Mutating a minibinder against a four-helix bundle protein

The starting design was a 64-residue, three-helix minibinder set against a four-helix bundle protein from Bacteria candidate phyla.

Target: MLIKDFTDILAWQKAQSLAVSVITMLGKNDDITLKYEIIKAALSVPSAIAAGFERRSQGEFKEFLYLAKAKASEVRTLLLVAKDIQEIDQSTCDDLMSQVEDVSKLTYGFIKTFIDKDKKKKTTEAVA

Starting design: DDDDSSEEQREAFERLERLDEKVEEALRAGRDEEAKRFLKEALIVYGKQQGLSEEEIEALLSQI

Modelled complex:
Amino acid sequence: MLIKDFTDILAWQKAQSLAVSVITMLGKNDDITLKYEIIKAALSVPSAIAAGFERRSQGEFKEFLYLAKAKASEVRTLLLVAKDIQEIDQSTCDDLMSQVEDVSKLTYGFIKTFIDKDKKKKTTEAVA
Amino acid sequence: DDDDSSEEQREAFERLERLDEKVEEALRAGRDEEAKRFLKEALIVYGKQQGLSEEEIEALLSQI
């Protein structure tokens, strides 16, 4: 239950891996006109998770997690456009899309834990 | 003082947002080399924020 650092968060770990994959798979390919937009969106995902984790409240963290999910959706959209205009091949698109889906699911799952806690108003801890 | 870590992460995130705007402006202007320079700067800020080693950051920089 204790998360000491944002690097312990699975959603962050997957987001970091996605950002690295986007950079290494697309960065040197001059045929990809969208590469810089994809890279910058991909960097924003783990960045938002890290910044949100350092906030003092769960509400602020949740807001950053929504932002991270929105940025993951931006990566997804740009990848689909890049594939549709034939700038990336099917194998590359499938690989990166699979990573985006993992990040999005994990980020949303994390957000949902805060929504569920708020609705139930459950008091399970002994500390204030 | 108790918020130093939070402030550092917030400042890095905000700097990345500003660099994102600069990349976008350069791309709209057709200045791809300028966009690349801002993105490399963003990658350095990002790498430090995420705790990447200098070696890991350099490896990523070499890819763009």

Binder helix 1 placed Phe13 in a largely nonpolar patch and two acids beside target Lys40. Helix 2 stretched from target Tyr36 to Trp12, and helix 3 covered target Ile23. All structures, gains, losses and neutral results here are computational estimates, not measurements.

Design 1. Binder glycine 51, a loop residue without lasting target contact, was mutated to arginine. The result was a predicted gain, making this the reference, the best design so far and the basis for further mutation. Arg51 formed a salt bridge with target Asp5 and lay against Phe6, probably anchoring the loop.

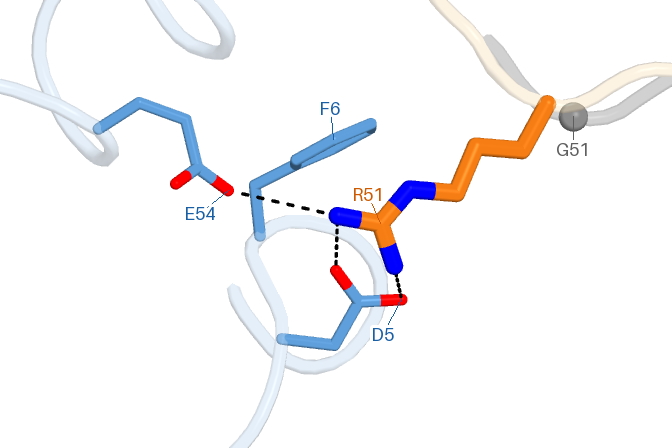
Glycine 51 (gray) to arginine (orange), with target Asp5, Phe6 and Glu54 in blue. These views use one predicted model apiece and draw its polar contacts as dashes; the discussion ignores those that don't recur across predictions.

Design 2. Binder alanine 35, with no steady partner, went to leucine, and glutamine 49, hydrogen-bonded to target Ser47, to asparagine. A large predicted loss followed. Leu35 reached target Tyr36, but Asn49 lost Ser47 and binder Leu27 left Tyr36. Crowding near that tyrosine may have contributed.

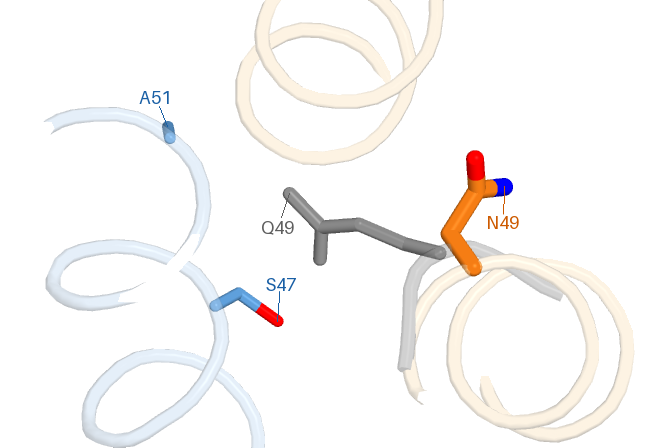
Glutamine 49 to asparagine, with target Ser47 and Ala51.

Design 3. Binder glutamine 49 to threonine replaced the partner of target Ser47. It was predicted to be tolerated, and the reference stayed. Thr49 lost the hydrogen bond and only grazed target Phe6, suggesting that the bond was dispensable.

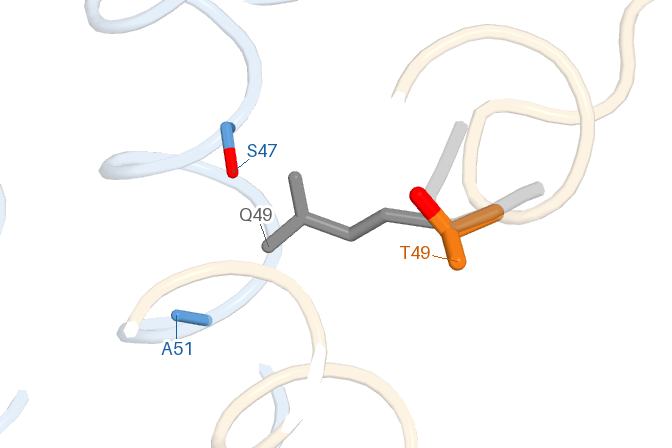
Glutamine 49 to threonine, with target Ser47 and Ala51.

Design 4. Binder phenylalanine 13, nestled among target Ser47, Ala48, Ala51, Phe64 and Leu67, went to glutamate, and the unengaged alanine 35 to valine. The pair was predicted to be severely damaging. The binder could not be placed reliably, plausibly because burying a charge in that patch is costly.

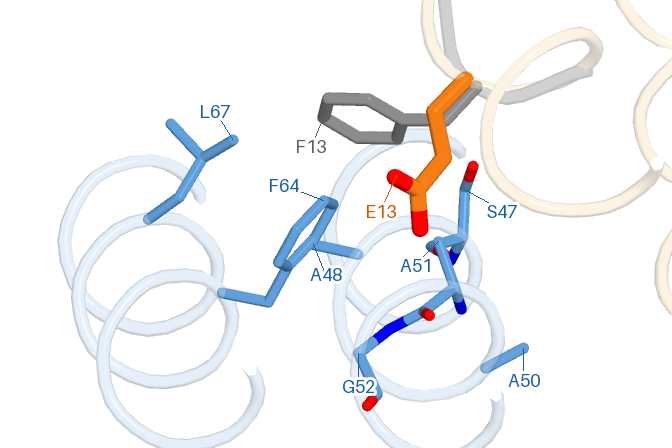
Phenylalanine 13 to glutamate, overlaid on the earlier pose, with target Ala48, Ala51, Phe64 and Leu67.

Design 5. Binder leucine 16, which only brushed target Ser47, was mutated to serine. Predicted binding held level, leaving the reference unchanged. Ser16 found no stable partner, consistent with a minor role for this position.

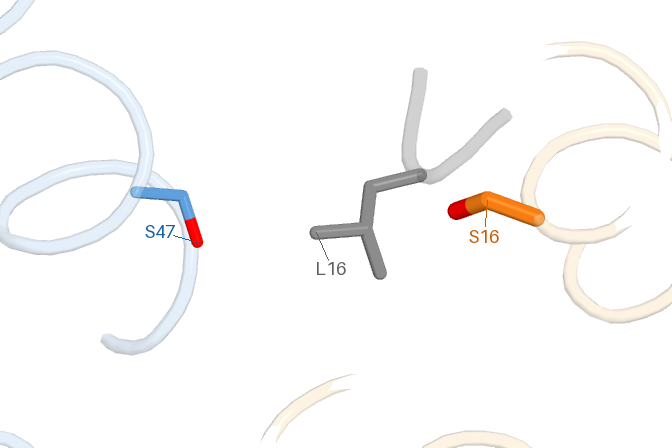
Leucine 16 to serine, with target Ser47.

Design 6. The binder mutations were leucine 27 to arginine, alanine 35 to valine and glutamine 63 to tyrosine. Leu27 had touched target Tyr36 and Glu37, Ala35 nothing steadily, and Gln63 target Ile23, Thr24 and Lys28. Together they were predicted to diminish binding. Arg27 paired with target Glu37, Val35 met Tyr36 as binder Lys36 left it, and Tyr63 leaned on target Lys28. These contacts did not readily explain the loss.

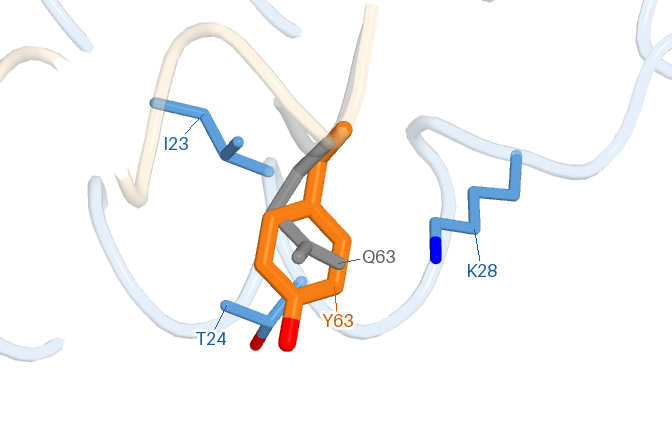
Glutamine 63 to tyrosine, with target Ile23, Thr24 and Lys28.

Design 7. Binder serine 6, hydrogen-bonded to the backbone of target Glu54, went to alanine, as did glutamine 63, which rested on target Ile23 and Thr24. This was predicted to be advantageous and became the reference. Ala6 skimmed Glu54, while Ala63 kept its predecessor's contacts. With no new interaction to credit, alanine's preference for helices was a possible cause.

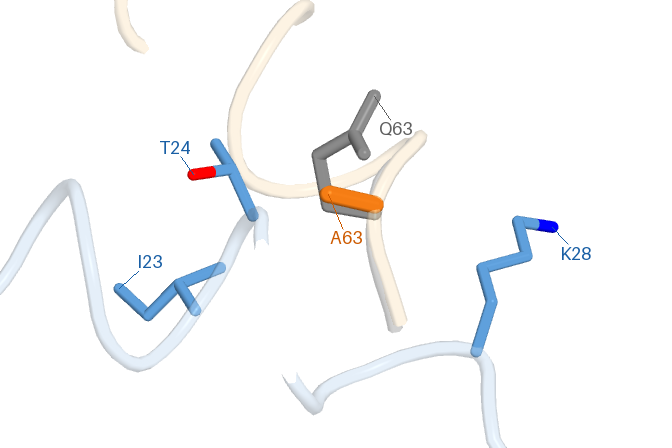
Glutamine 63 to alanine, with target Ile23, Thr24 and Lys28.

Design 8. Binder aspartate 20 went to tyrosine, glutamate 24 to aspartate and glutamine 50 to asparagine. Both acids had paired with target Lys40, and Gln50 had touched target Trp12 and Pro46. A predicted gain carried all three into the reference. Tyr20 lay across target Lys40 and Leu43, Asp24 kept the salt bridge, and Asn50 retained a hydrogen bond to Trp12. One acid perhaps sufficed for the lysine, freeing position 20 to bury nonpolar surface.

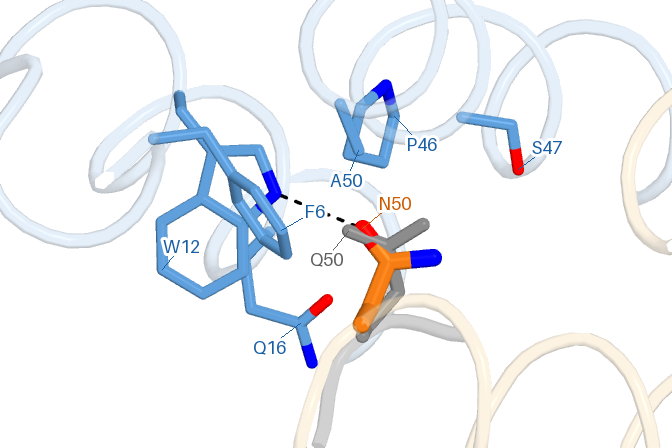
Glutamine 50 to asparagine, with target Phe6, Trp12 and Pro46.

Design 9. Binder alanine 6 to histidine, leucine 27 to isoleucine and glutamine 49 to serine altered the partners of target Glu54, Tyr36 and Ser47, respectively. The predicted effect was neutral, and none was kept. His6 hardly reached Glu54 and Ser49 lost Ser47, while Ile27 added target Thr33, possibly compensating.

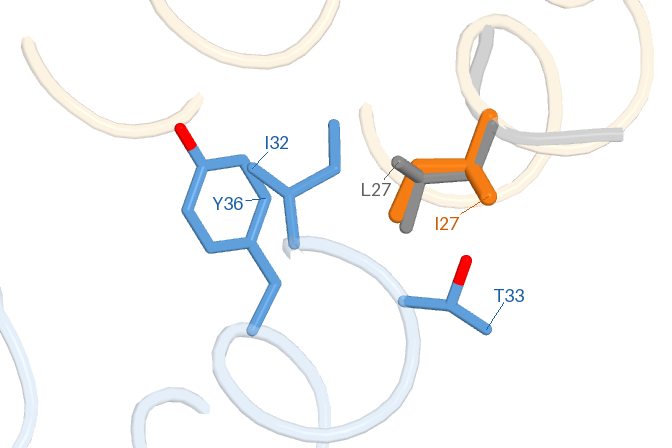
Leucine 27 to isoleucine, with target Ile32, Thr33 and Tyr36.

Design 10. Binder alanine 6 went to arginine, tyrosine 46 to leucine and glutamine 49 to serine. Ala6 and Gln49 had touched target Glu54 and Ser47, and Tyr46 target Gln16, Leu43 and Pro46. The combination was predicted to diminish binding sharply. Arg6 approached the like-charged target Arg56, Leu46 lost Gln16 and Pro46, and Ser49 lost Ser47. Since design 9 had tolerated Ser49, repulsion or the missing ring seemed likelier causes.

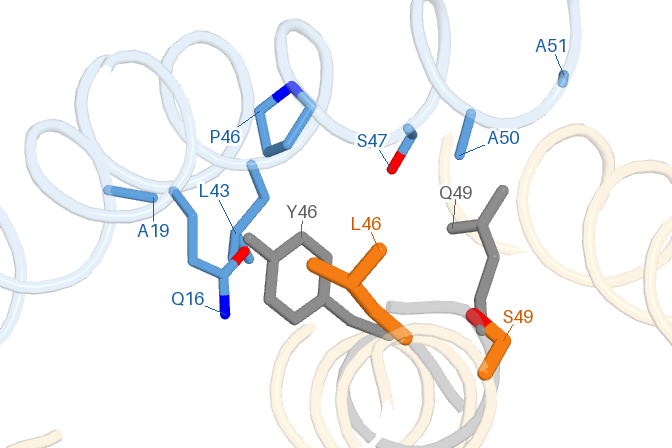
Tyrosine 46 to leucine and glutamine 49 to serine, with target Gln16, Leu43, Pro46 and Ser47.

Design 11. Three binder residues reverted: asparagine 50 to glutamine, arginine 51 to glycine and alanine 63 to glutamine. On the target, Asn50 had touched Trp12; Arg51, Asp5, Phe6 and Thr7; and Ala63, Ile23, Thr24 and Lys28. The predicted loss was large. Gln63 preserved its contacts, but Gln50 lacked the hydrogen bond to Trp12 and Gly51 held nothing, again suggesting that the loop anchor mattered.

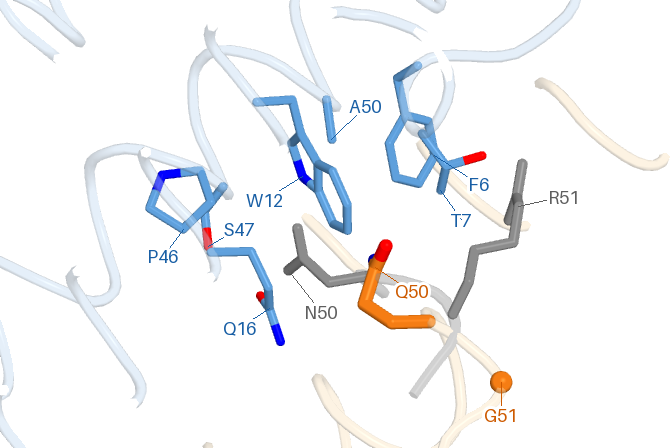
Asparagine 50 to glutamine and arginine 51 to glycine, with target Phe6, Thr7 and Trp12.

Design 12. Binder aspartate 24, paired with target Lys40, went to glutamate, and tyrosine 46, hydrogen-bonded to target Gln16, to tryptophan. This was predicted to be damaging. Trp46 added target Ala19 and Ser47, but Glu24 lost the salt bridge and contacts elsewhere slipped. The bigger ring may have shifted the binder.

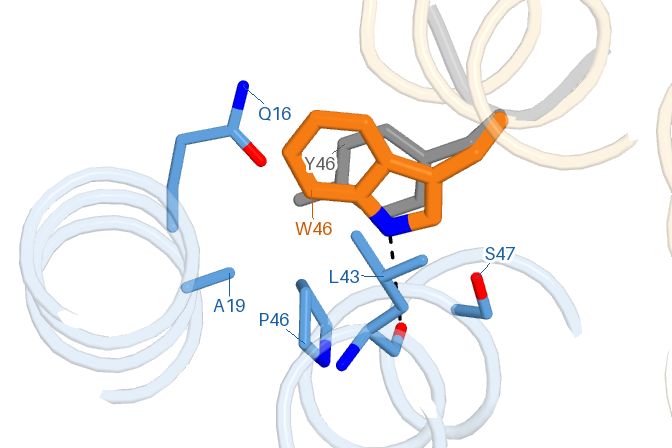
Tyrosine 46 to tryptophan, with target Gln16, Ala19, Leu43 and Ser47.

Design 13. Binder alanine 63, resting on target Ile23 and Thr24, was mutated to tyrosine. On its own, this gave a predicted loss. Tyr63 kept those neighbors and added packing against target Lys28, so the contacts left the result unexplained.

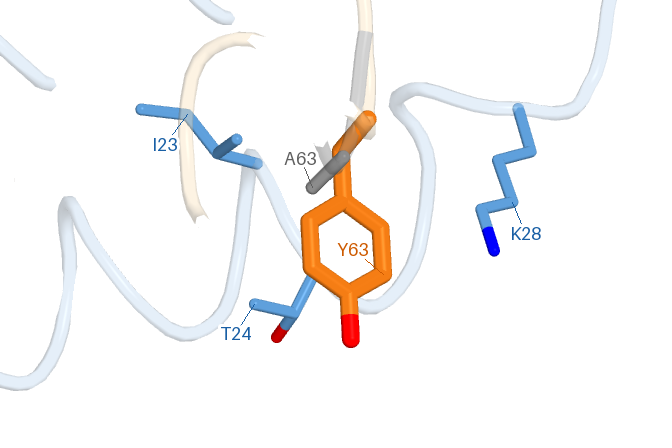
Alanine 63 to tyrosine, with target Ile23, Thr24 and Lys28.

Design 14. Binder aspartate 1, free of the target, went to serine, and tyrosine 46, against target Gln16, Leu43 and Pro46, to phenylalanine. The pair was predicted to be tolerated but was not adopted. Ser1 stayed free, and Phe46 kept the packing without the hydrogen bond to Gln16, suggesting that the ring mattered more than the hydroxyl.

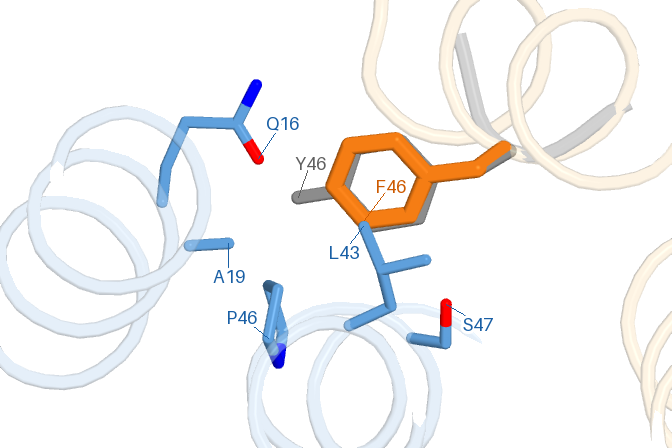
Tyrosine 46 to phenylalanine, with target Gln16, Leu43 and Pro46.

Design 15. Binder serine 62, whose backbone hydrogen-bonded to target Lys28, was mutated to aspartate. Little change was predicted, and the reference stood. Asp62 made the same bond, which presumably depended little on the side chain.

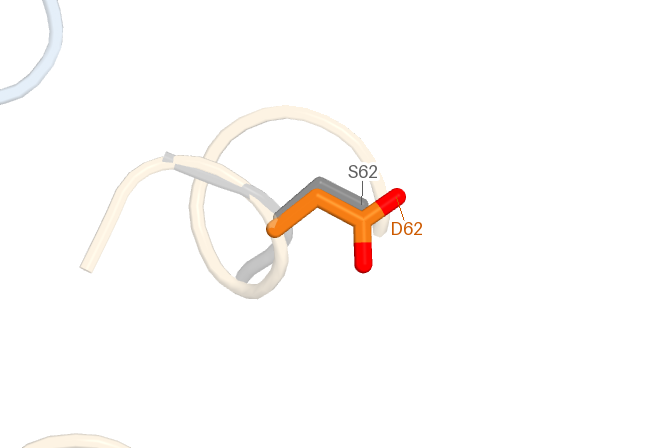
Serine 62 to aspartate, with no target residue near enough to draw.

Design 16. Binder arginine 51, on target Asp5, Phe6 and Thr7, went to glutamine, and leucine 52, just reaching target Gln16, to threonine. A predicted loss resulted. Gln51 kept Phe6 but lost Thr7 and traded the salt bridge for a hydrogen bond. A new bond from Thr52 to Gln16 apparently could not offset the missing charge.

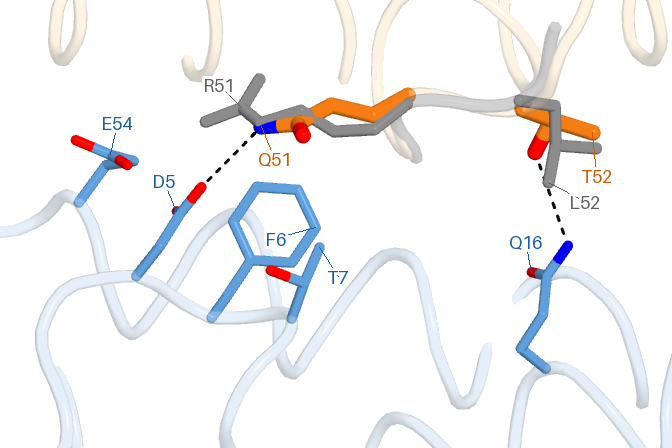
Arginine 51 to glutamine and leucine 52 to threonine, with target Asp5, Phe6, Thr7 and Gln16.

Design 17. Binder arginine 10 went to tryptophan, tyrosine 46 to methionine and leucine 52 to threonine. Arg10 had sat near target Arg55, Tyr46 on target Gln16, Leu43 and Pro46, and Leu52 at the edge of Gln16. The set was predicted to be strongly damaging. Trp10 met target Glu54 and Arg55, but neither Met46 nor Thr52 held Gln16. Losing the ring at 46 was again a plausible cause, though not an isolated one.

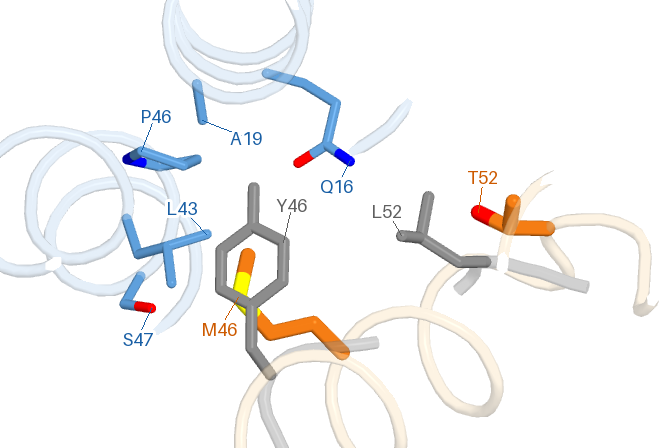
Tyrosine 46 to methionine and leucine 52 to threonine, with target Gln16, Leu43 and Pro46.

The best overall was design 8, a large predicted gain over the start, carrying binder Ala6, Tyr20, Asp24, Asn50, Arg51 and Ala63.

Final design: DDDDSAEEQREAFERLERLYEKVDEALRAGRDEEAKRFLKEALIVYGKQNRLSEEEIEALLSAI

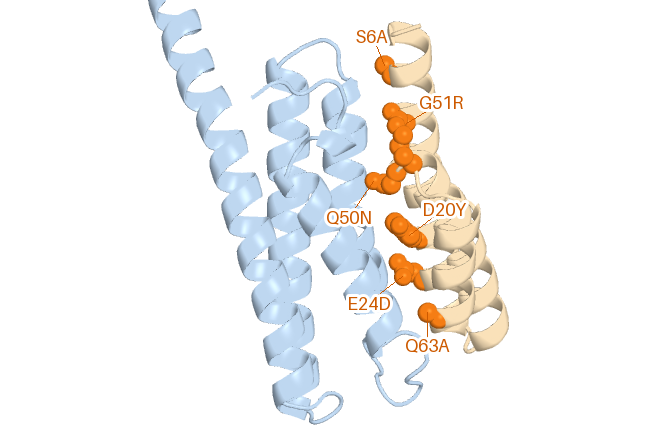
The final complex, with the target pale blue, the binder pale orange and the changed side chains as orange spheres.

The predictions favored a binder with Phe13 in the patch around target Phe64, tyrosine or phenylalanine at 46 against target Gln16 and Pro46, and arginine at 51 beside target Asp5. That arginine was the only gain traced to a single mutation. As a group, Tyr20 and Asp24 at target Lys40 and Asn50 at target Trp12 were also favored, as was the pair of alanines at 6 and 63. Binder positions 16, 49 and 62 allowed some variation.

The predictions argued against tyrosine at binder position 63. Less certainly, because other mutations accompanied them, they also disfavored an acid at 13, anything larger than alanine at 35, leucine, methionine or tryptophan at 46, and an uncharged residue at 51. Extra contacts alone did not reliably boost predicted binding.